User: The target is a phage tail protein: MSKLEREAMATYLDSTFKRVVASASWVLVGDDIEDMSVELNPDTETTKNILGQTKTRDNGYEPSMDADPFYADPDNKLYPVLRDIALERKKGDACKTLMLEVIVEDTAATNHLAYVREVIVKPQSYGGDTAGLNIPFAVSEDGKFTKGYVSAASLKTGTPEFNEGAAPASDKSTSLA
The starting antibody Fv, numbered sequentially along its heavy (HC) and light (LC) chains, is: VH: QVQLQESGPGLVKPSETLSLTCTVSGFSRPPPAVHWVRQAPGKGLEWLGVIYVLLPDKYNTPFTSRLTISVDTSKNQFSLKLSSVTAADTAVYYCARQYRGAADHWGQGTLVTVSS VL: EIVLTQSPDFQSVTPKEKVTITCRASQSVGKYLHWYQQKPDQSPKLLIKHATTLESGIPSRFSGSGSGTDFTLTINSLEAEDAATYYCQQFRGYPRTFGQGTKLEIK

Structure prediction before any mutation:
Amino acid sequence: MSKLEREAMATYLDSTFKRVVASASWVLVGDDIEDMSVELNPDTETTKNILGQTKTRDNGYEPSMDADPFYADPDNKLYPVLRDIALERKKGDACKTLMLEVIVEDTAATNHLAYVREVIVKPQSYGGDTAGLNIPFAVSEDGKFTKGYVSAASLKTGTPEFNEGAAPASDKSTSLA
Amino acid sequence: QVQLQESGPGLVKPSETLSLTCTVSGFSRPPPAVHWVRQAPGKGLEWLGVIYVLLPDKYNTPFTSRLTISVDTSKNQFSLKLSSVTAADTAVYYCARQYRGAADHWGQGTLVTVSS
Amino acid sequence: EIVLTQSPDFQSVTPKEKVTITCRASQSVGKYLHWYQQKPDQSPKLLIKHATTLESGIPSRFSGSGSGTDFTLTINSLEAEDAATYYCQQFRGYPRTFGQGTKLEIK
Repeated sequence: MSKLEREAMATYLDSTFKRVVASASWVLVGDDIEDMSVELNPDTETTKNILGQTKTRDNGYEPSMDADPFYADPDNKLYPVLRDIALERKKGDACKTLMLEVIVEDTAATNHLAYVREVIVKPQSYGGDTAGLNIPFAVSEDGKFTKGYVSAASLKTGTPEFNEGAAPASDKSTSLA
Repeated sequence: QVQLQESGPGLVKPSETLSLTCTVSGFSRPPPAVHWVRQAPGKGLEWLGVIYVLLPDKYNTPFTSRLTISVDTSKNQFSLKLSSVTAADTAVYYCARQYRGAADHWGQGTLVTVSS
Repeated sequence: EIVLTQSPDFQSVTPKEKVTITCRASQSVGKYLHWYQQKPDQSPKLLIKHATTLESGIPSRFSGSGSGTDFTLTINSLEAEDAATYYCQQFRGYPRTFGQGTKLEIK
């Protein structure tokens, strides 16, 4: 029975594009946390989110052209920033933001492993060929990260709070002053 | 093996609240997501919403004011409450576990009839 | 809301024929589309996930193709047990939506 439990992952981007963890405004990309199967390929990294979506990531290995891009819908906080990057042809630091990845190994845990990385976002198109309803984009990263955790409670609110370092013990009574 | 089972009263009076429970077995931990889907007699499938253990829940637009879904993680029970029911809410109600975006295990369904 | 339109609504079919069912999305869903089979008085059963991936335990006569807005479910040699209603379902956006269904009957 325990062998049927699966890891899950949720991915967020900082919509402020300020690259300051303490003030990040995390927006879920791919909309959900999903049960995750990770098949490690030293040349390519492809992961699925809670929706079972495979997202394109460039981690310094050869990029896979088979993976679907991320999407930002018009009501997503990322949409206006991605639109402006695409229409104004912004480059460099204007395309950089933070990415939060949350790894869920146990859905009953009070804290979950998380990583924050600097990433470059690359809108792939804007306009009528997608019916004007979303902006597809790719994410590129250099493998550097800050390791930490996110509480189950903050995930449930939709506004995760990243904490650097090791998660506290699962028994909160031991953390009282 | 994973099993889902819906339970609740089969008959509900108009204007009252329909309450259903989905009990999930075959896991030691709650599944990360459970969907509720209904099917009126002779009609197609209608998605009602999804309960996430670790994300905000989502509801189908017409139901946002009437539908509450919740989870009791200690019992692996996922609940649905639909208020102010009418005859249009008569349907078979299914719960289904999400795995990699897909509903790969469904309950057997339970018919709820809204009638005076 | 993403509307899924299936074609045809109904089809009478002969065993061993090739059957094709289409699903068209009102906007791109990438590969975020599933196919379900529902036999009379039964729960839906997952057939194809992510447009093209056959679910474990499903016969190889079933296949899925497409991406974006146009999707196809194919049954390459229909068997009598395949008489059922088939639904596509997108999971690109909220709300999740199903197609209206395609009913296959045996002649």
All structures and binding changes here are computational predictions, not observations.

Explain whether HC Pro32His, HC Leu55Ile and LC Arg92Tyr together gain or lose affinity.

Expert: They lose predicted affinity, so the starting design stays. HC His32 reaches target Ile33 and Ile50, but HC Ile55 misses target Leu28, and uncharged LC Tyr92 gives up the salt bridge to target Asp73. Any of the three substitutions could be responsible.

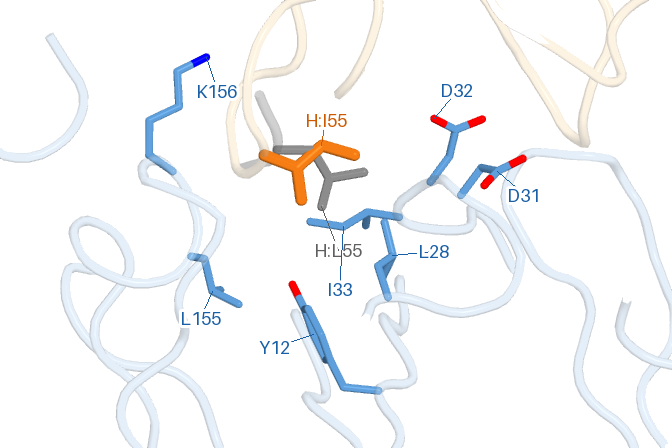
HC Leu55Ile near target Leu28, Asp32 and Ile33, with the old side chain gray, the new one orange and target residues blue. Only one of the repeated predictions is pictured each time, with dashes for its possible hydrogen bonds; the text follows the consensus of the predictions, so the two can differ.

User: Up, down or flat: binding after HC Pro32Leu?

Expert: Flat, as modelled, so it is not kept. Proline only grazes target Thr107, whereas leucine rests against both Thr107 and Ile33. Losses may offset this: HC Pro30's backbone hydrogen bond to target Thr107, and HC Leu54's contacts with target Ala152 and Leu155.

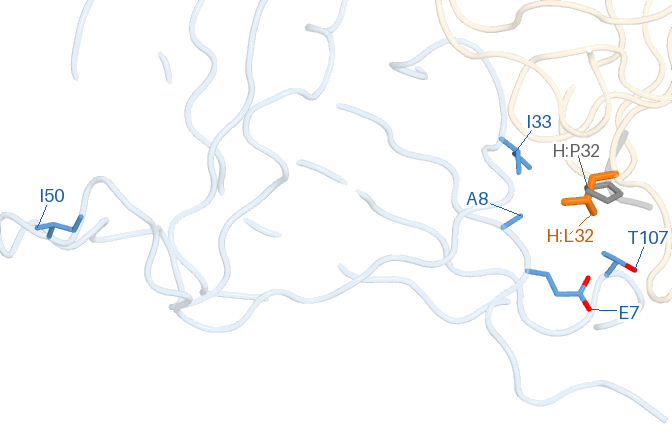
HC Pro32Leu beside target Ile33 and Thr107.

User: What does HC Arg100His do to affinity?

Expert: Nothing meaningful; predicted affinity holds steady, and the starting design remains. Arginine hydrogen-bonds to target Glu34 and Ser37, while histidine only brushes Glu34 and Asp35. Those bonds apparently contribute little.

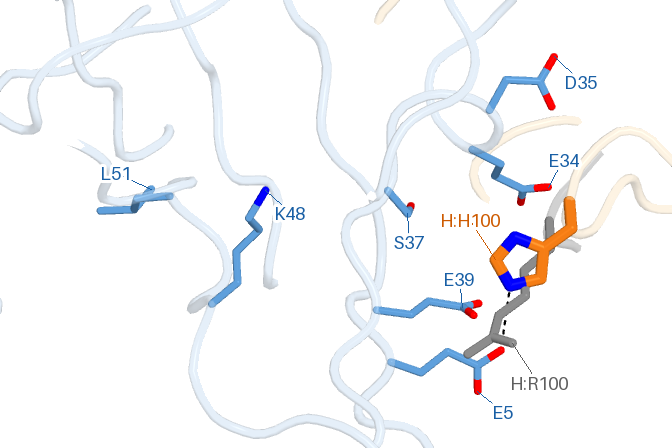
HC Arg100His near target Glu34, Asp35 and Ser37.

User: Does combining HC Pro30Phe, HC Pro32Leu and LC Gly30Tyr compromise binding?

Expert: No, it is a predicted improvement and becomes the best design so far. HC Phe30 keeps the backbone bond to target Thr107 and, like HC Leu32, packs against that residue. LC Tyr30 lays a ring against target Tyr71, which glycine hardly reaches. The binder shifts, and HC Arg29 gains a salt bridge to target Asp35. Added packing plausibly outweighs lost hydrogen bonds to target Glu34 and Asp32, though HC Pro32Leu alone is neutral.

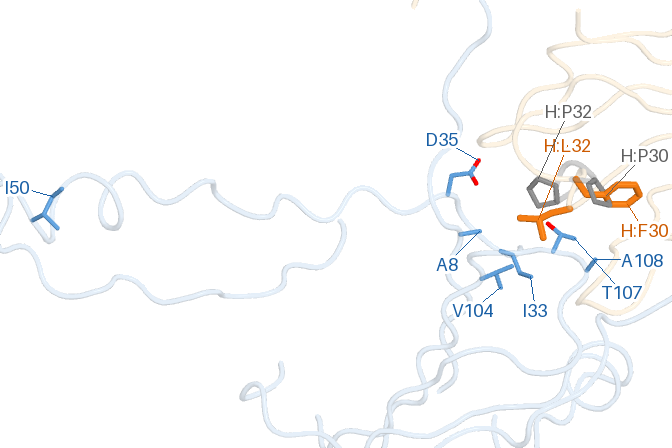
HC Pro32Leu and Pro30Phe near target Ile33, Val104 and Thr107.

User: What is your best estimate: does HC Pro31Ser strengthen, weaken or preserve binding?

Expert: It weakens binding, by this estimate, so proline stays. Proline only skims target Thr107 and serine makes no lasting contact, yet neighboring HC Arg29 and Phe30 lose hold of target Asp35 and Thr107. Proline's rigid ring may shape the loop for them.

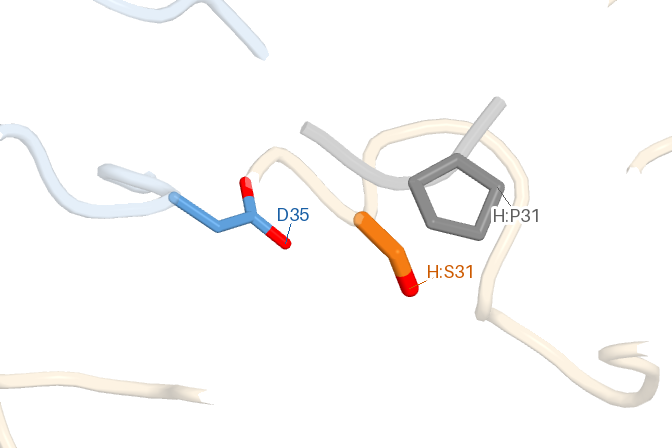
HC Pro31Ser with target Asp35.

User: Is the interaction likely to be reinforced by HC Arg29Gly with HC Tyr52Gln?

Expert: No, it is predicted to be undermined, and both are dropped. Glycine loses arginine's salt bridge to target Asp35 and hydrogen bond to the target Arg6 backbone. Glutamine keeps a backbone bond to target Lys156 but lacks tyrosine's packing against target Asp32. The binder also moves, and the two effects cannot be separated.

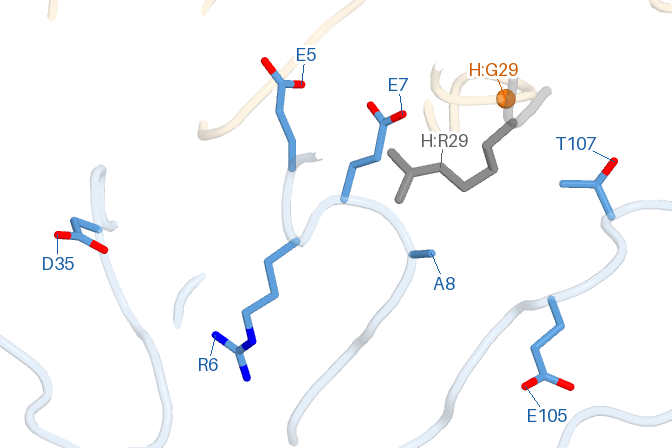
HC Arg29Gly near target Arg6 and Asp35.

User: Explain whether HC Arg29Lys gains or loses affinity compared with the best design so far.

Expert: It loses computed affinity, so arginine stays. Lysine pairs with target Glu7 instead of Asp35 and the Arg6 backbone, the binder shifts, and HC Phe30 leaves target Thr107. Charge alone seems insufficient; arginine's branched tip may be needed to hold both partners.

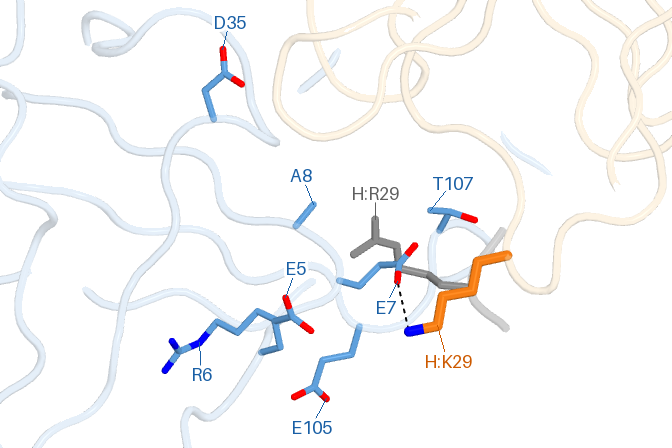
HC Arg29Lys near target Arg6, Glu7 and Asp35.

User: Up, down or flat: binding after HC Ala103Leu?

Expert: Up, in the prediction, and it carries forward. Neither side chain contacts the target steadily, so the effect seems indirect, perhaps through loop support. Elsewhere, HC Arg29, Leu32 and Pro56 gain contacts with target Glu105, Ala8 and Thr157, respectively.

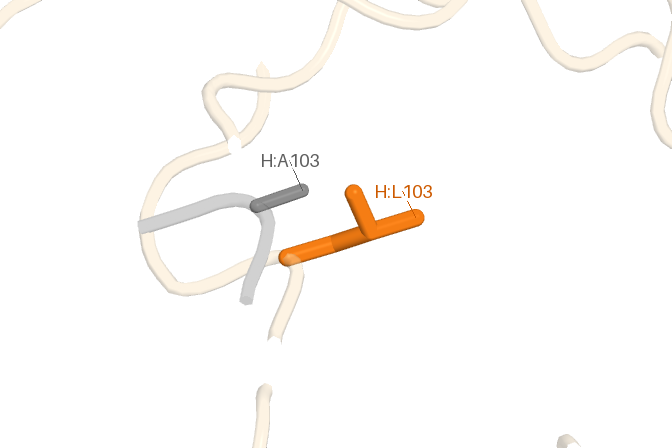
HC Ala103Leu, with no target residue close enough to draw.

User: What do LC Tyr32Ser and LC Phe91Trp do to affinity?

Expert: They raise predicted affinity, and both are kept. Serine removes a ring that only grazes target Asp68, Pro69 and Tyr71. Tryptophan hydrogen-bonds to target Asp32, using a ring NH that phenylalanine lacks. HC Tyr52 also gains contact with target Ile33, while LC Lys31 loses its salt bridge to target Asp68. The new bond may help, but this round isolates neither substitution.

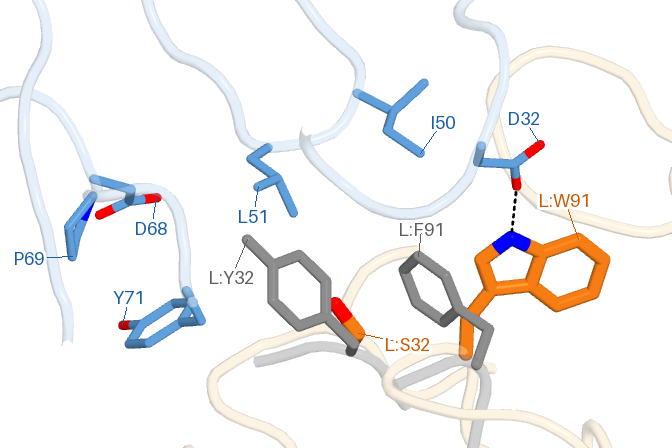
LC Tyr32Ser and Phe91Trp near target Asp32, Asp68 and Tyr71.

User: Does HC Pro31Tyr compromise binding relative to the best design so far?

Expert: Yes, severely in the model, so it is rejected. Both residues merely brush target Thr107, but the binder shifts, breaking the bonds from HC Arg29 and Phe30 to target Asp35 and Thr107. Small serine and bulky tyrosine both cost these bonds, again suggesting that proline's backbone constraint matters.

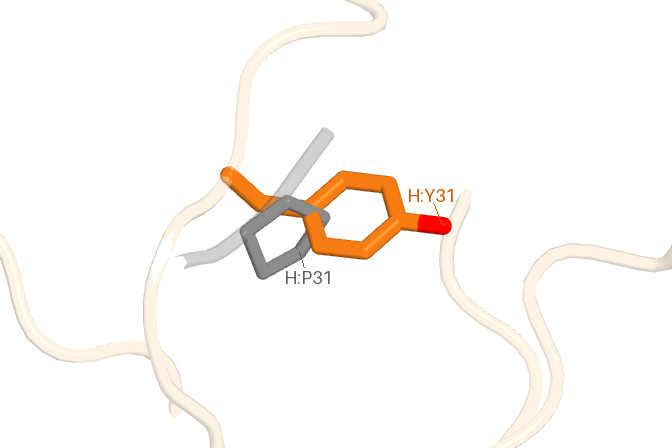
HC Pro31Tyr, with no target residue near enough to show.

User: By your estimate, do HC Leu32Lys, LC Tyr30Phe and LC Arg96Lys strengthen, weaken or preserve binding?

Expert: They greatly weaken predicted binding, and none is kept. HC Lys32 puts a charge where leucine meets nonpolar target Ala8 and Ile33, and loses both contacts. LC Phe30 lacks the hydroxyl for bonding to target Asn134. LC Lys96 loses arginine's salt bridges to target Asp31 and Asp32. The binder shifts too, and the blame may be shared.

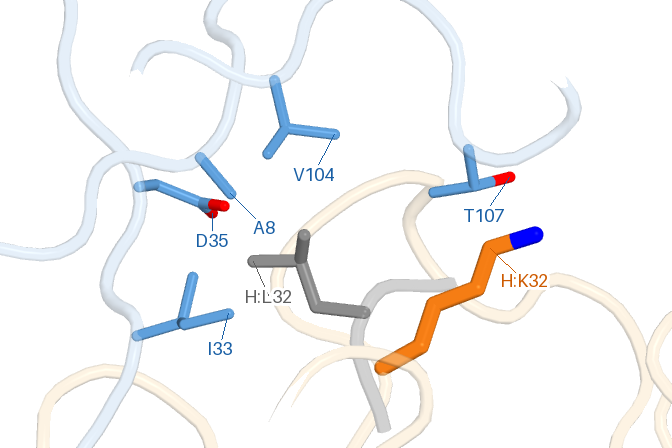
HC Leu32Lys near target Ala8, Ile33 and Thr107.

User: Are HC Phe30Pro, LC Tyr30Gly and LC Trp91Phe likely to reinforce the interaction?

Expert: No, they are expected to undermine it sharply, and are discarded. Restoring these starting residues removes their hydrogen bonds to target Thr107, Asn134 and Asp32, along with ring packing against Thr107 and Tyr71, and the binder repositions. This supports the three aromatics as a group without ranking them.

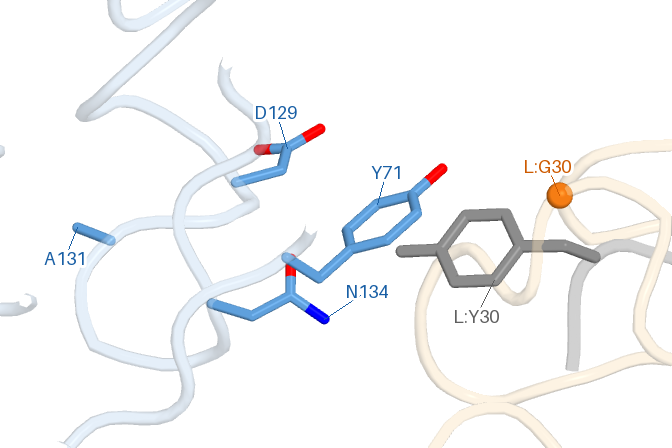
LC Tyr30Gly near target Tyr71 and Asn134.

User: Explain whether LC Ser32Gly gains or loses affinity.

Expert: Neither; modelled affinity is conserved, and serine stays. Neither residue holds a contact with the target, so serine's hydroxyl seems dispensable.

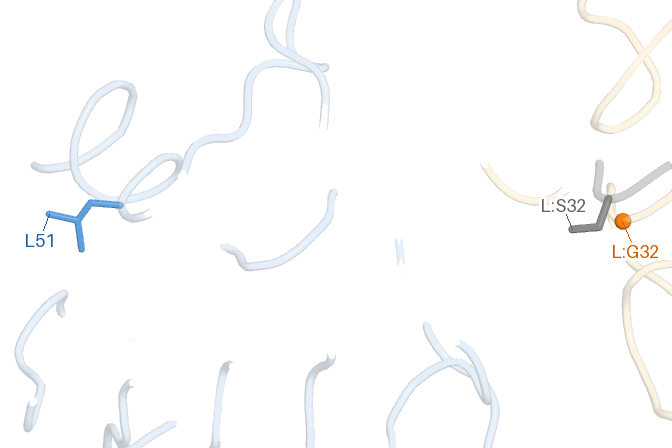
LC Ser32Gly with target Leu51.

User: Up, down or flat: binding after HC Val53Leu, LC His50Trp and LC Arg96Lys?

Expert: Far down, as predicted, so none carries forward. HC Leu53 loses valine's close fit against target Thr107, and HC Phe30 lets go of it too. LC position 50 has no stable target contact either way. LC Lys96 again forfeits the bridges to target Asp31 and Asp32, making it a suspect, although it is never tried alone.

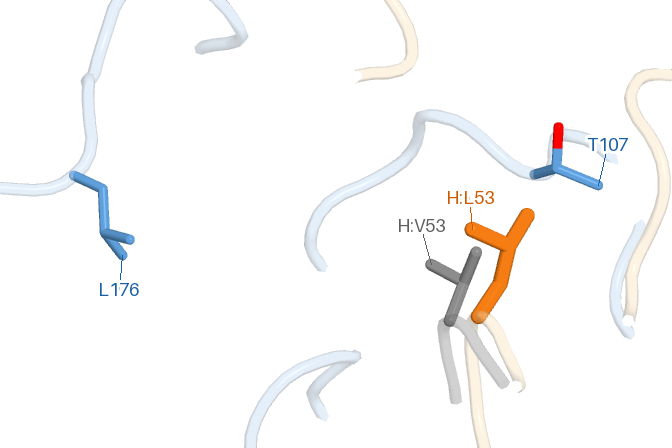
HC Val53Leu near target Thr107 and Leu176.

User: What do HC Tyr52Phe, HC Ala102Ser and LC Tyr30Phe do to affinity?

Expert: Nothing meaningful in the prediction, so the best design so far stands. HC Phe52 still lies against target Asp32 but no longer hydrogen-bonds to it. LC Phe30 loses the bond to target Asn134 and loosens from Tyr71, while HC position 102 still lacks steady contact. Rearranged bonds from LC Trp91 and Tyr94 to target Asp31 and Asp32 may compensate.

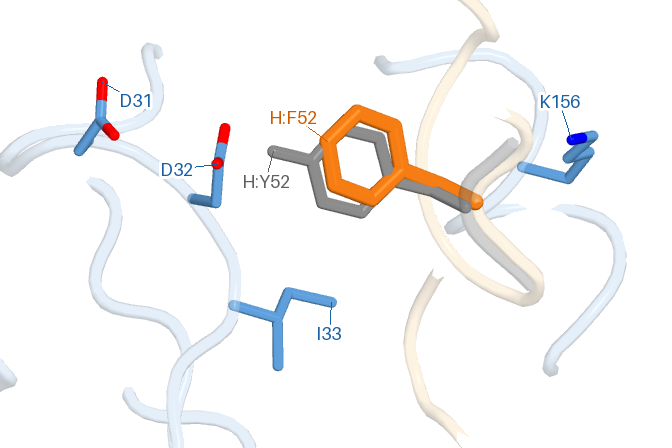
HC Tyr52Phe near target Asp32, Ile33 and Lys156.

User: Which design is best overall?

Expert: The one from round nine, predicted to bind far better than the start. It carries HC Pro30Phe, Pro32Leu and Ala103Leu, with LC Gly30Tyr, Tyr32Ser and Phe91Trp.

Its sequence is: VH: QVQLQESGPGLVKPSETLSLTCTVSGFSRFPLAVHWVRQAPGKGLEWLGVIYVLLPDKYNTPFTSRLTISVDTSKNQFSLKLSSVTAADTAVYYCARQYRGALDHWGQGTLVTVSS VL: EIVLTQSPDFQSVTPKEKVTITCRASQSVYKSLHWYQQKPDQSPKLLIKHATTLESGIPSRFSGSGSGTDFTLTINSLEAEDAATYYCQQWRGYPRTFGQGTKLEIK

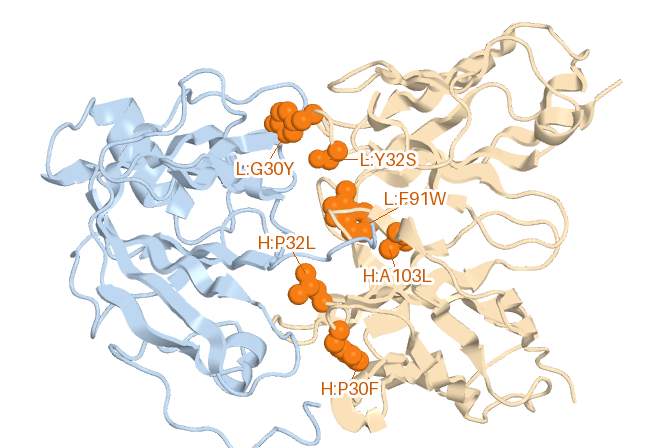
The final complex, with the target pale blue, the binder pale orange and side chains that differ from the start as orange spheres.

User: What does this target want from a binder?

Expert: The predictions favor arginines facing its acidic loop: HC Arg29 at target Asp35 and, less certainly, LC Arg96 at target Asp31 and Asp32, with LC Trp91 donating a hydrogen bond nearby.

They also favor aromatic and nonpolar packing: HC Phe30 and Val53 on target Thr107, HC Leu32 on target Ala8 and Ile33, and rings at HC 52 and LC 30 facing target Asp32 and Tyr71, where the tyrosine hydroxyls appear optional. HC Leu54 and Leu55 cover a nonpolar surface including target Leu28, Val104 and Leu155, and HC Asp57 pairs with target Lys156, though no round tests these individually. HC Pro31 and Leu103 are favored despite little or no target contact, probably for loop shape.

The predictions argue against replacing HC Pro31, treating lysine as equivalent to arginine and, tentatively, putting a charge at HC 32. Every variant predicted to bind worse also loses the backbone bond between HC 30 and target Thr107, so that bond looks worth preserving, although one neutral variant does without it.